# A nanobody against a CUB domain-containing protein

The target is a CUB domain-containing protein from Ovalentaria, and the sequence used may be a single domain of it. The site covers several strands and their neighboring loops.

Target sequence: LWLSINCNVVLTEAQGDFTSPCYPQKYPNSHTCKWTMQAPTGFIIQLSFLDFELEEAQDCMYDRVVVNTGSTESKFCGLTARGLTLNSTRNVMEVSFISDFSIQKKGFTVSFQHDLKQAVGMLL

Starting nanobody: QVQLVESGGGLVQAGGSLRLSCAASGFTGRIDSDYWYRQAPGKEREWVAAIYVSNGNTRYADSVKGRFTISRDNAKNTVYLQMNSLKPEDTAVYYCNVLLEEEPGIYGFYWGQGTQVTVSA

Folding the sequences together gives this model.
Amino acid sequence: LWLSINCNVVLTEAQGDFTSPCYPQKYPNSHTCKWTMQAPTGFIIQLSFLDFELEEAQDCMYDRVVVNTGSTESKFCGLTARGLTLNSTRNVMEVSFISDFSIQKKGFTVSFQHDLKQAVGMLL
Amino acid sequence: QVQLVESGGGLVQAGGSLRLSCAASGFTGRIDSDYWYRQAPGKEREWVAAIYVSNGNTRYADSVKGRFTISRDNAKNTVYLQMNSLKPEDTAVYYCNVLLEEEPGIYGFYWGQGTQVTVSA
């Protein structure tokens, strides 16, 4: 009945950026995307949300971005991730975006880069 | 393959009730949330109800609040829509829609084929 577009992207470049669909126009309803950032062993990924606006909801149940740093999984909606920087614990970071049936907003834009682990963090 | 099988549609007089079911099978992973949509002839598809598996929370379109109840049987991976006090304007094809997490962090929306509900005056 409808064409389902579920995007799943692997990013291996040492730095880059990505956005929600249609950014800065409103993102579509009923959409899913996953970005997997992979760095070489010995590196971590630093990710920054340069802009962020999703539908606000209790527990971010509706539209949401989920970031998996390797050790934690965090959900964001509303304006909560705007300007936030996150680091992975190992050489992989994953970002998932899910939009549901309701209010669409501008979405988000992300910048990421590979960083060498701090000397102490090599074994932690 | 993912299969969504709706049942329970039919013809009913205004004021009556129907219970729709949608059984999900043929997937790995877990269901994140279930939705019901409907589409009347000549109209755009509209959302009707949602249930979120993690906490059991439900949401309803204003046009059906107080008349429709969404629920699910987690053991059977089956979602229900209890439709009471039906009105002719509820006449539509009702679609089951499921958000699956088949692999960690990989989500997809899946649709059933729909079931006809006709409410006569």
């Amino acid at each position: 009945l409808w064409l389902s577009i579920n995007c799943n992207v692997v990013l291996t470049e040492a730095q880059g950026d990505f956005t929600s669909p249609c950014y800065p126009q409103k993102y579509p309803n009923s959409h899913t995307c996953k970005w997997t950032m992979q760095a070489p062993t010995g590196f971590i990924i630093q990710l920054s949300f340069l802009d962020f606006e999703l539908e606000e909801a209790q527990d971010c149940m509706y539209d949401r971005v989920v970031v998996n740093t390797g050790s934690t999984e965090s959900k964001f909606c509303g304006l909560t991730a705007r300007g936030l920087t996150l680091n992975s614990t190992r050489n992989v970071m994953e970002v998932s975006f899910i939009s549901d049936f309701s209010i669409q907003k501008k979405g988000f834009t992300v910048s990421f880069q590979h960083d060498l682990k701090q000397a102490v963090g090599m074994l932690l | 393959q993912v299969q969504l099988v709706e049942s329970g549609g039919g013809l009913v007089q205004a004021g009556g009730s129907l219970r729709l079911s949608c059984a999900a099978s043929g997937f790995t992973g877990r269901i994140d949330s279930d939705y019901w949509y409907r589409q009347a002839p000549g109209k755009e598809r509209e959302w009707v109800a949602a249930i979120y598996v993690s906490n059991g929370n439900t949401r309803y379109a204003d046009s059906v609040k107080g008349r429709f109840t969404i629920s699910r049987d987690n053991a059977k991976n089956t979602v229900y829509l209890q439709m009471n006090s039906l009105k002719p304007e509820d006449t539509a094809v009702y679609y089951c829609n499921v958000l699956l997490e088949e692999e960690p962090g990989i989500y997809g929306f899946y649709w059933g084929q729909g079931t006809q509900v006709t409410v006569s005056a």

Numbering runs sequentially along each chain, not by an antibody scheme. Structures and effects on binding are all computed, not measured.

At the start, the binder's CDR3 lies along target T32, K34, S96 and I98. Its CDR2 meets target M61 and Y62, while binder Y35, W47 and R59 gather around target F101. Binder D32 forms a salt bridge with target R64. Each mutant is built on and compared with the baseline, the best design so far.

## CDR3 and the pocket around target F101

The first mutant combines G105→L and Y107→F, and the predicted effect is positive. Glycine offers only a backbone hydrogen bond to target S96. Leucine keeps it and adds packing against target V66 and K34, whose long side chain has a nonpolar stem. F107 retains tyrosine's contacts with target T32 and I98, so the new leucine packing is the likelier source of the gain, though it is not tested alone. Both substitutions enter the baseline.

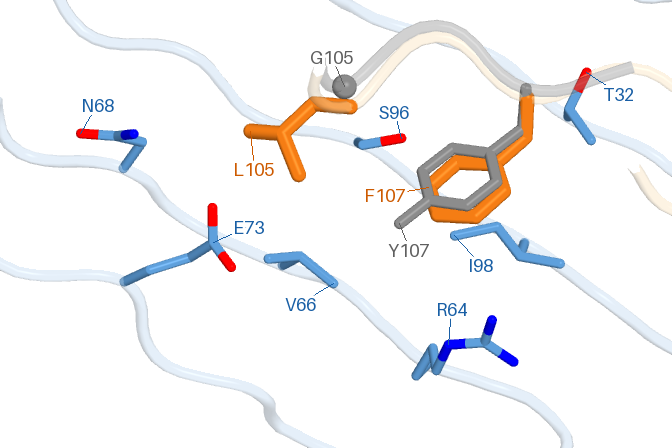
G105→L and Y107→F near target T32, V66, S96 and I98, with old side chains gray, new ones orange and target residues blue. Throughout, dashed lines are the polar contacts of just the one model drawn; the text counts only contacts that most of the models share.

With Y35→F, Y52→F and F107→L, the mutant comes out far behind in the prediction. F35 still touches target F101, but F52 lacks the hydroxyl that bonded to target D100, and binder R59 loses its salt bridge to that aspartate. L107 keeps its backbone bond to target T32 but no longer packs against it. Either the polar losses or the missing ring could be responsible.

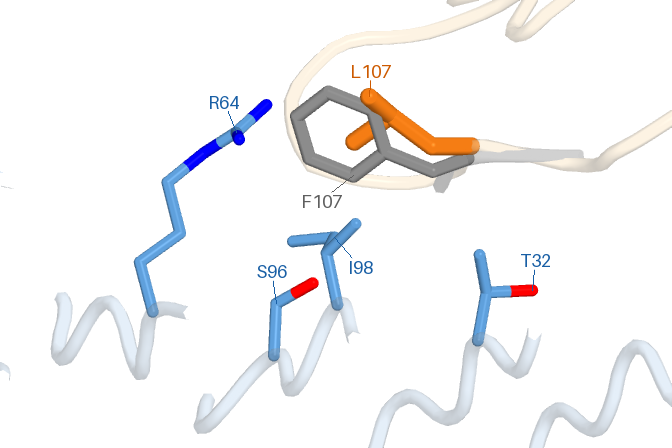
F107→L beside target T32, S96 and I98.

Together, R59→K, L99→I and F109→Y are predicted to destabilize the complex strongly. Arginine bridges to target E55 and D100 and rests against target Y62 and F101. Lysine has the same charge but lacks the broad, flat tip, and keeps only Y62. I99 and Y109 both draw away from target I98, although Y109 gains a hydrogen bond to the target's S99 backbone. The lost arginine contacts are a plausible cause.

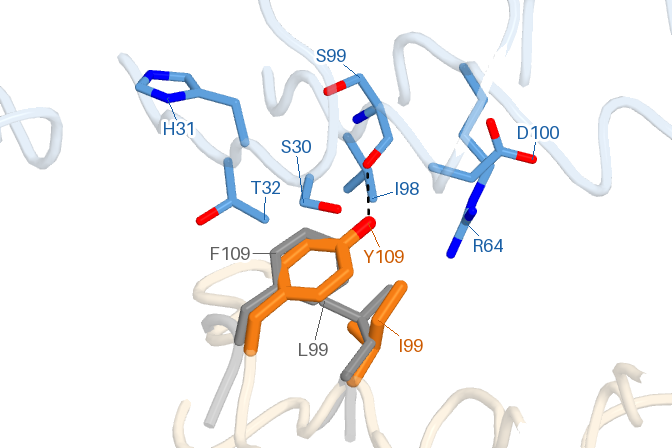
F109→Y and L99→I among target S30, H31, T32, I98 and S99.

For Y35→F, R59→Y and F107→M, the predicted effect is strongly negative. The original residues touch target F101, D100 and I98, among others, but the mutant cannot be placed on the target reliably, so its contacts offer no explanation. The baseline stands.

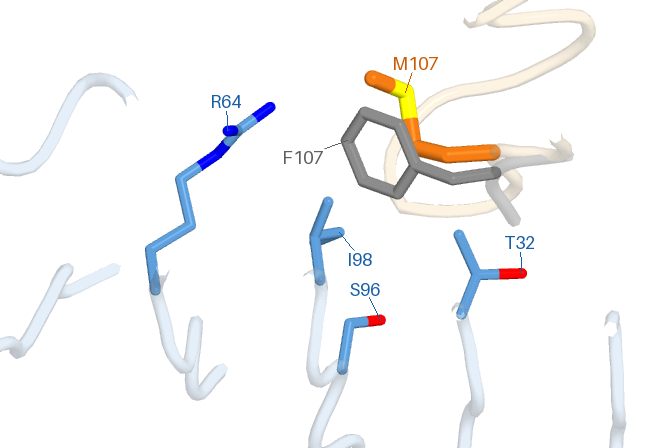
F107→M with target T32, S96 and I98.

## CDR3 along the strands and the target's N-terminus

P104→R with I106→L comes out ahead in the prediction. Arginine preserves proline's backbone bond to target K34 and adds a salt bridge to target E94. L106 stays against K34 and also reaches target N8, while binder L105 now touches E94. Charge pairing and broader packing may both contribute, and the pair is carried forward.

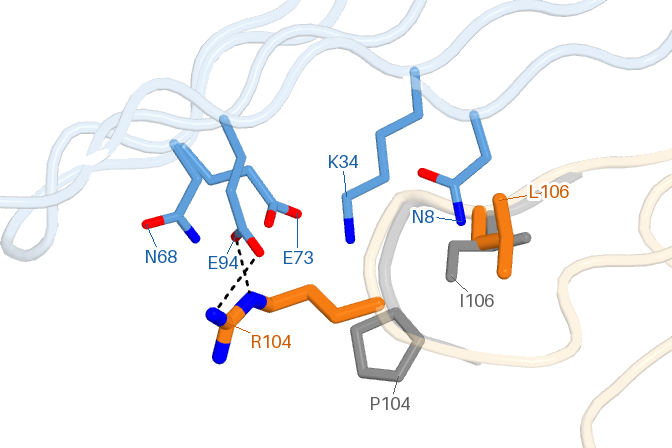
P104→R and I106→L near target N8, K34 and E94.

The combination N57→T, L100→I and F109→Y is predicted to stabilize the complex. T57 settles against target M61, which asparagine only grazed. Position 100 has no lasting contact in either form. Y109 gives up contacts with target N6 and I98 but reaches target S4 and hydrogen bonds to the target's S99 backbone. Binder R59 loses its bridge to target E55, evidently a tolerable loss. All three are kept, which suggests that the earlier setback involving F109→Y came from its partners.

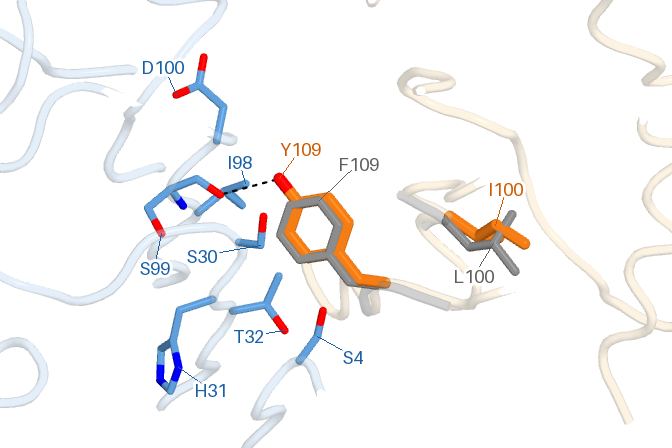
F109→Y and L100→I with target S4, S30, H31, T32 and S99.

A large drop in predicted binding follows Y35→T, L99→I and Y109→N. T35 still meets target F101, with a much smaller side chain, and I99 packs on target I98 more closely than leucine did. N109 makes hydrogen bonds with target S4, N6 and S30 but abandons target H31, T32 and S99. The new polar contacts apparently cannot replace the aromatic surface removed at 35 and 109.

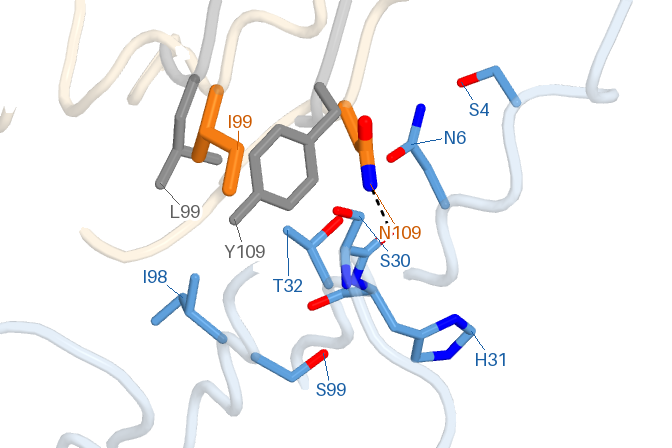
Y109→N and L99→I near target S4, N6, S30, T32 and I98.

A50→T, G108→S and Y109→W leave the mutant behind in the prediction. T50 loses alanine's faint contact with target F101, and S108, like glycine, only brushes target N6 and T32. Tryptophan keeps the bond to the target's S99 backbone but trades target S4 and T32 for I98 and D100. The larger ring may fit less well, though the contacts do not single out a cause.

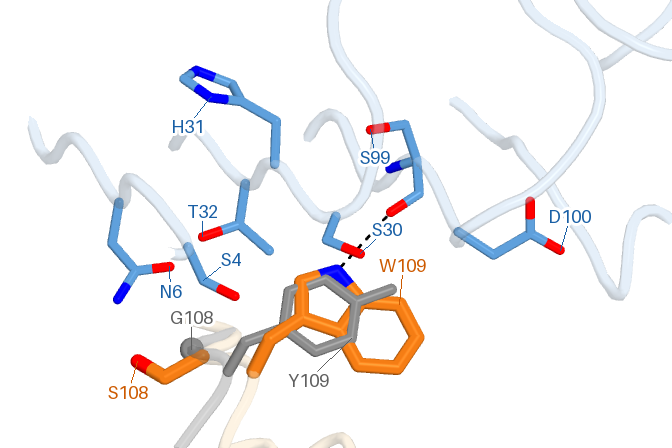
Y109→W and G108→S with target S4, N6, T32, S99 and D100.

The predicted effect of L105→Y with F107→Y is negative. Y105 hydrogen bonds to target E73 but gives up leucine's packing on target K34, E94 and S96, and binder R104 loses its salt bridge. Y107 also stops packing on S96. Leucine's compact, branched shape seems better suited to this patch.

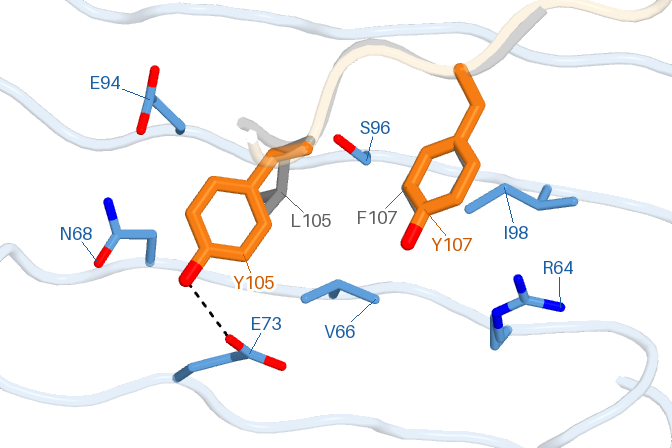
L105→Y and F107→Y beside target V66, E73, E94, S96 and I98.

## CDR2 at the M61 loop, together with CDR3

N55→Y and E102→V put the mutant ahead in the prediction. Asparagine scarcely reaches target M61, whereas the tyrosine ring lies against both M61 and target D59. V102 only skims target I5, but it replaces a charge that had no steady partner. Nearby, binder L106 gains I5 and binder Y109 pairs backbone to backbone with target S4, while a few other contacts lapse. Either substitution could account for the gain, and both join the baseline.

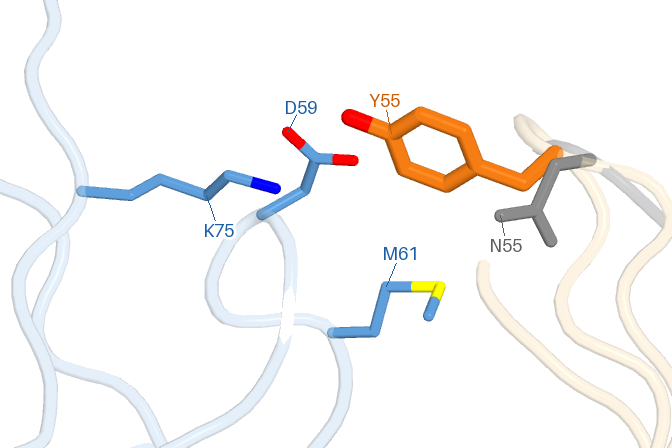
N55→Y beside target D59 and M61.

Y55→R with L105→R is predicted to destabilize the complex severely. R55 forms a salt bridge with target D59, and R105 with target E73 and E94. In exchange, packing is lost on target M61, K34 and V66. Exposed salt bridges compete with water, and here they probably repay less than the nonpolar contact they displace.

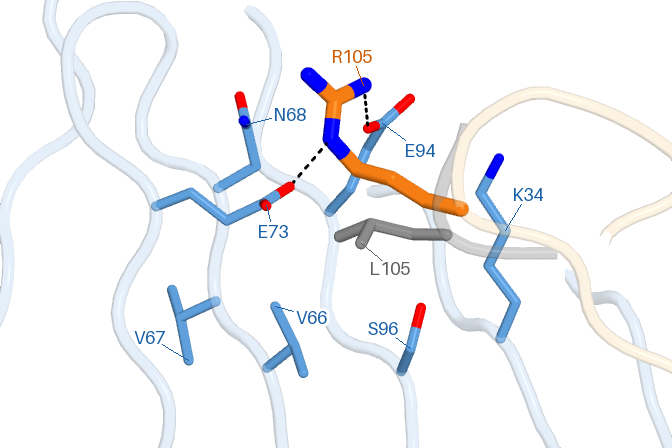
L105→R among target K34, V66, E73 and E94.

R30→S and T57→V leave predicted binding essentially unchanged. Binder position 30 stays clear of the target, and valine sits on target M61 as the similarly shaped threonine does, suggesting that the hydroxyl matters little. Neither is adopted.

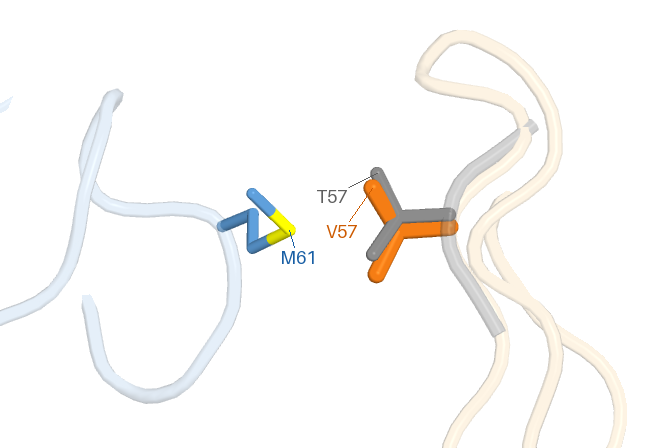
T57→V next to target M61.

Y52→A with F107→L falls far behind in the prediction. Alanine cannot reach target Y62 as tyrosine does. L107 holds target I98 and its backbone bond but loses packing on target T32 and S96. Both changes remove a ring from the interface, and their costs cannot be separated.

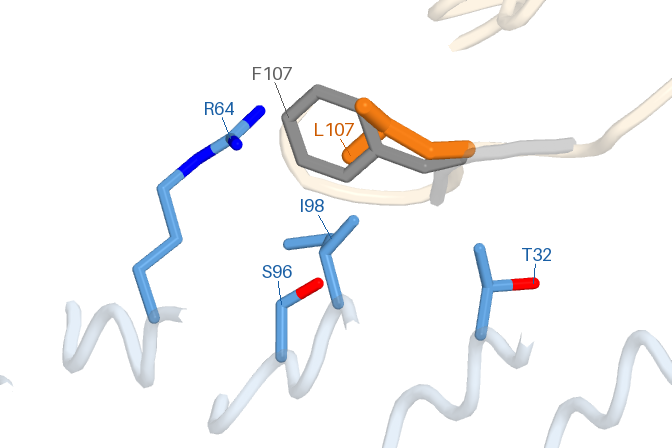
F107→L near target T32, S96 and I98.

For L106→G and Y110→V, the prediction is a large loss of stability. Glycine surrenders leucine's packing on target I5 and N8 and hardly meets target K34. V110 touches target L3 instead of S4. Binder R104 also loses its salt bridge, and binder L105 leaves target K34 and V66, so L106 may help brace the loop.

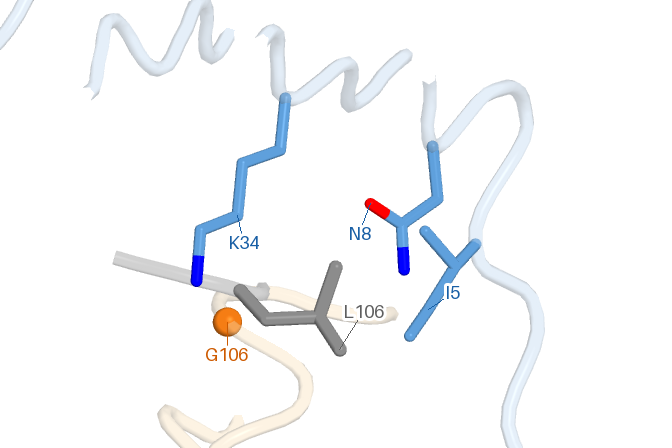
L106→G with target I5, N8 and K34.

Y52→M and Y55→L have a negative predicted effect. Methionine moves from target Y62 to M61, while L55 loses M61 and only grazes target D59. Aliphatic side chains appear to cover this loop less well than the tyrosines.

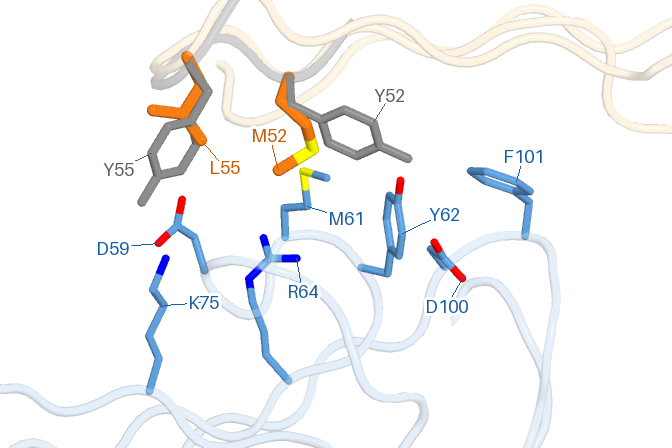
Y52→M and Y55→L near target D59, M61 and Y62.

## What the target wants

The best design is the baseline established with N55→Y and E102→V, which also carries N57→T, L100→I, P104→R, G105→L, I106→L, Y107→F and F109→Y. It comes out far ahead of the start in the prediction, with a confidently modelled interface.

Final nanobody: QVQLVESGGGLVQAGGSLRLSCAASGFTGRIDSDYWYRQAPGKEREWVAAIYVSYGTTRYADSVKGRFTISRDNAKNTVYLQMNSLKPEDTAVYYCNVLIEVERLLFGYYWGQGTQVTVSA

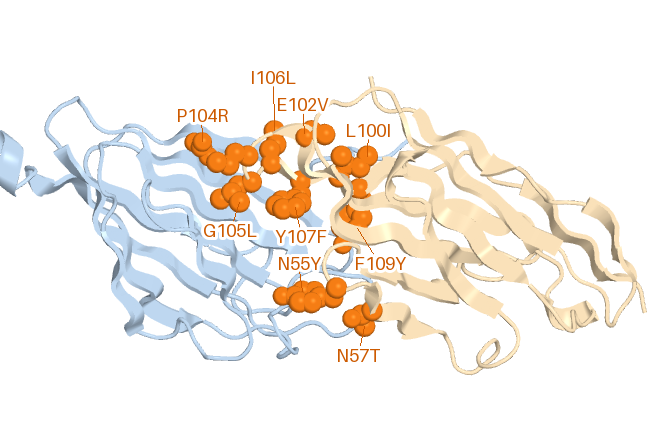
The final complex, with the target pale blue, the binder pale orange and side chains that differ from the start as orange spheres.

The predictions favor a CDR3 that hydrogen bonds through its backbone to target T32, K34 and S96 and covers the strands with nonpolar side chains. That means leucine at 105 over target V66, leucine at 106 by target I5 and K34, and phenylalanine at 107 on target T32 and I98. Arginine at 104 pairs with target E94, and tyrosine at 109 reaches the target's S99 backbone.

Across the target's loops, the predictions favor binder tyrosines at 35, 52 and 55 against target F101, Y62 and M61 respectively. They also favor threonine or valine at 57, and arginine at 59 to combine packing with a salt bridge to target D100.

They disfavor shrinking the aromatic residues, stripping the side chain from 106, putting tyrosine or arginine at 105, and trading packing for extra polar bonds. Because every mutant combines substitutions, each single-position preference remains an inference.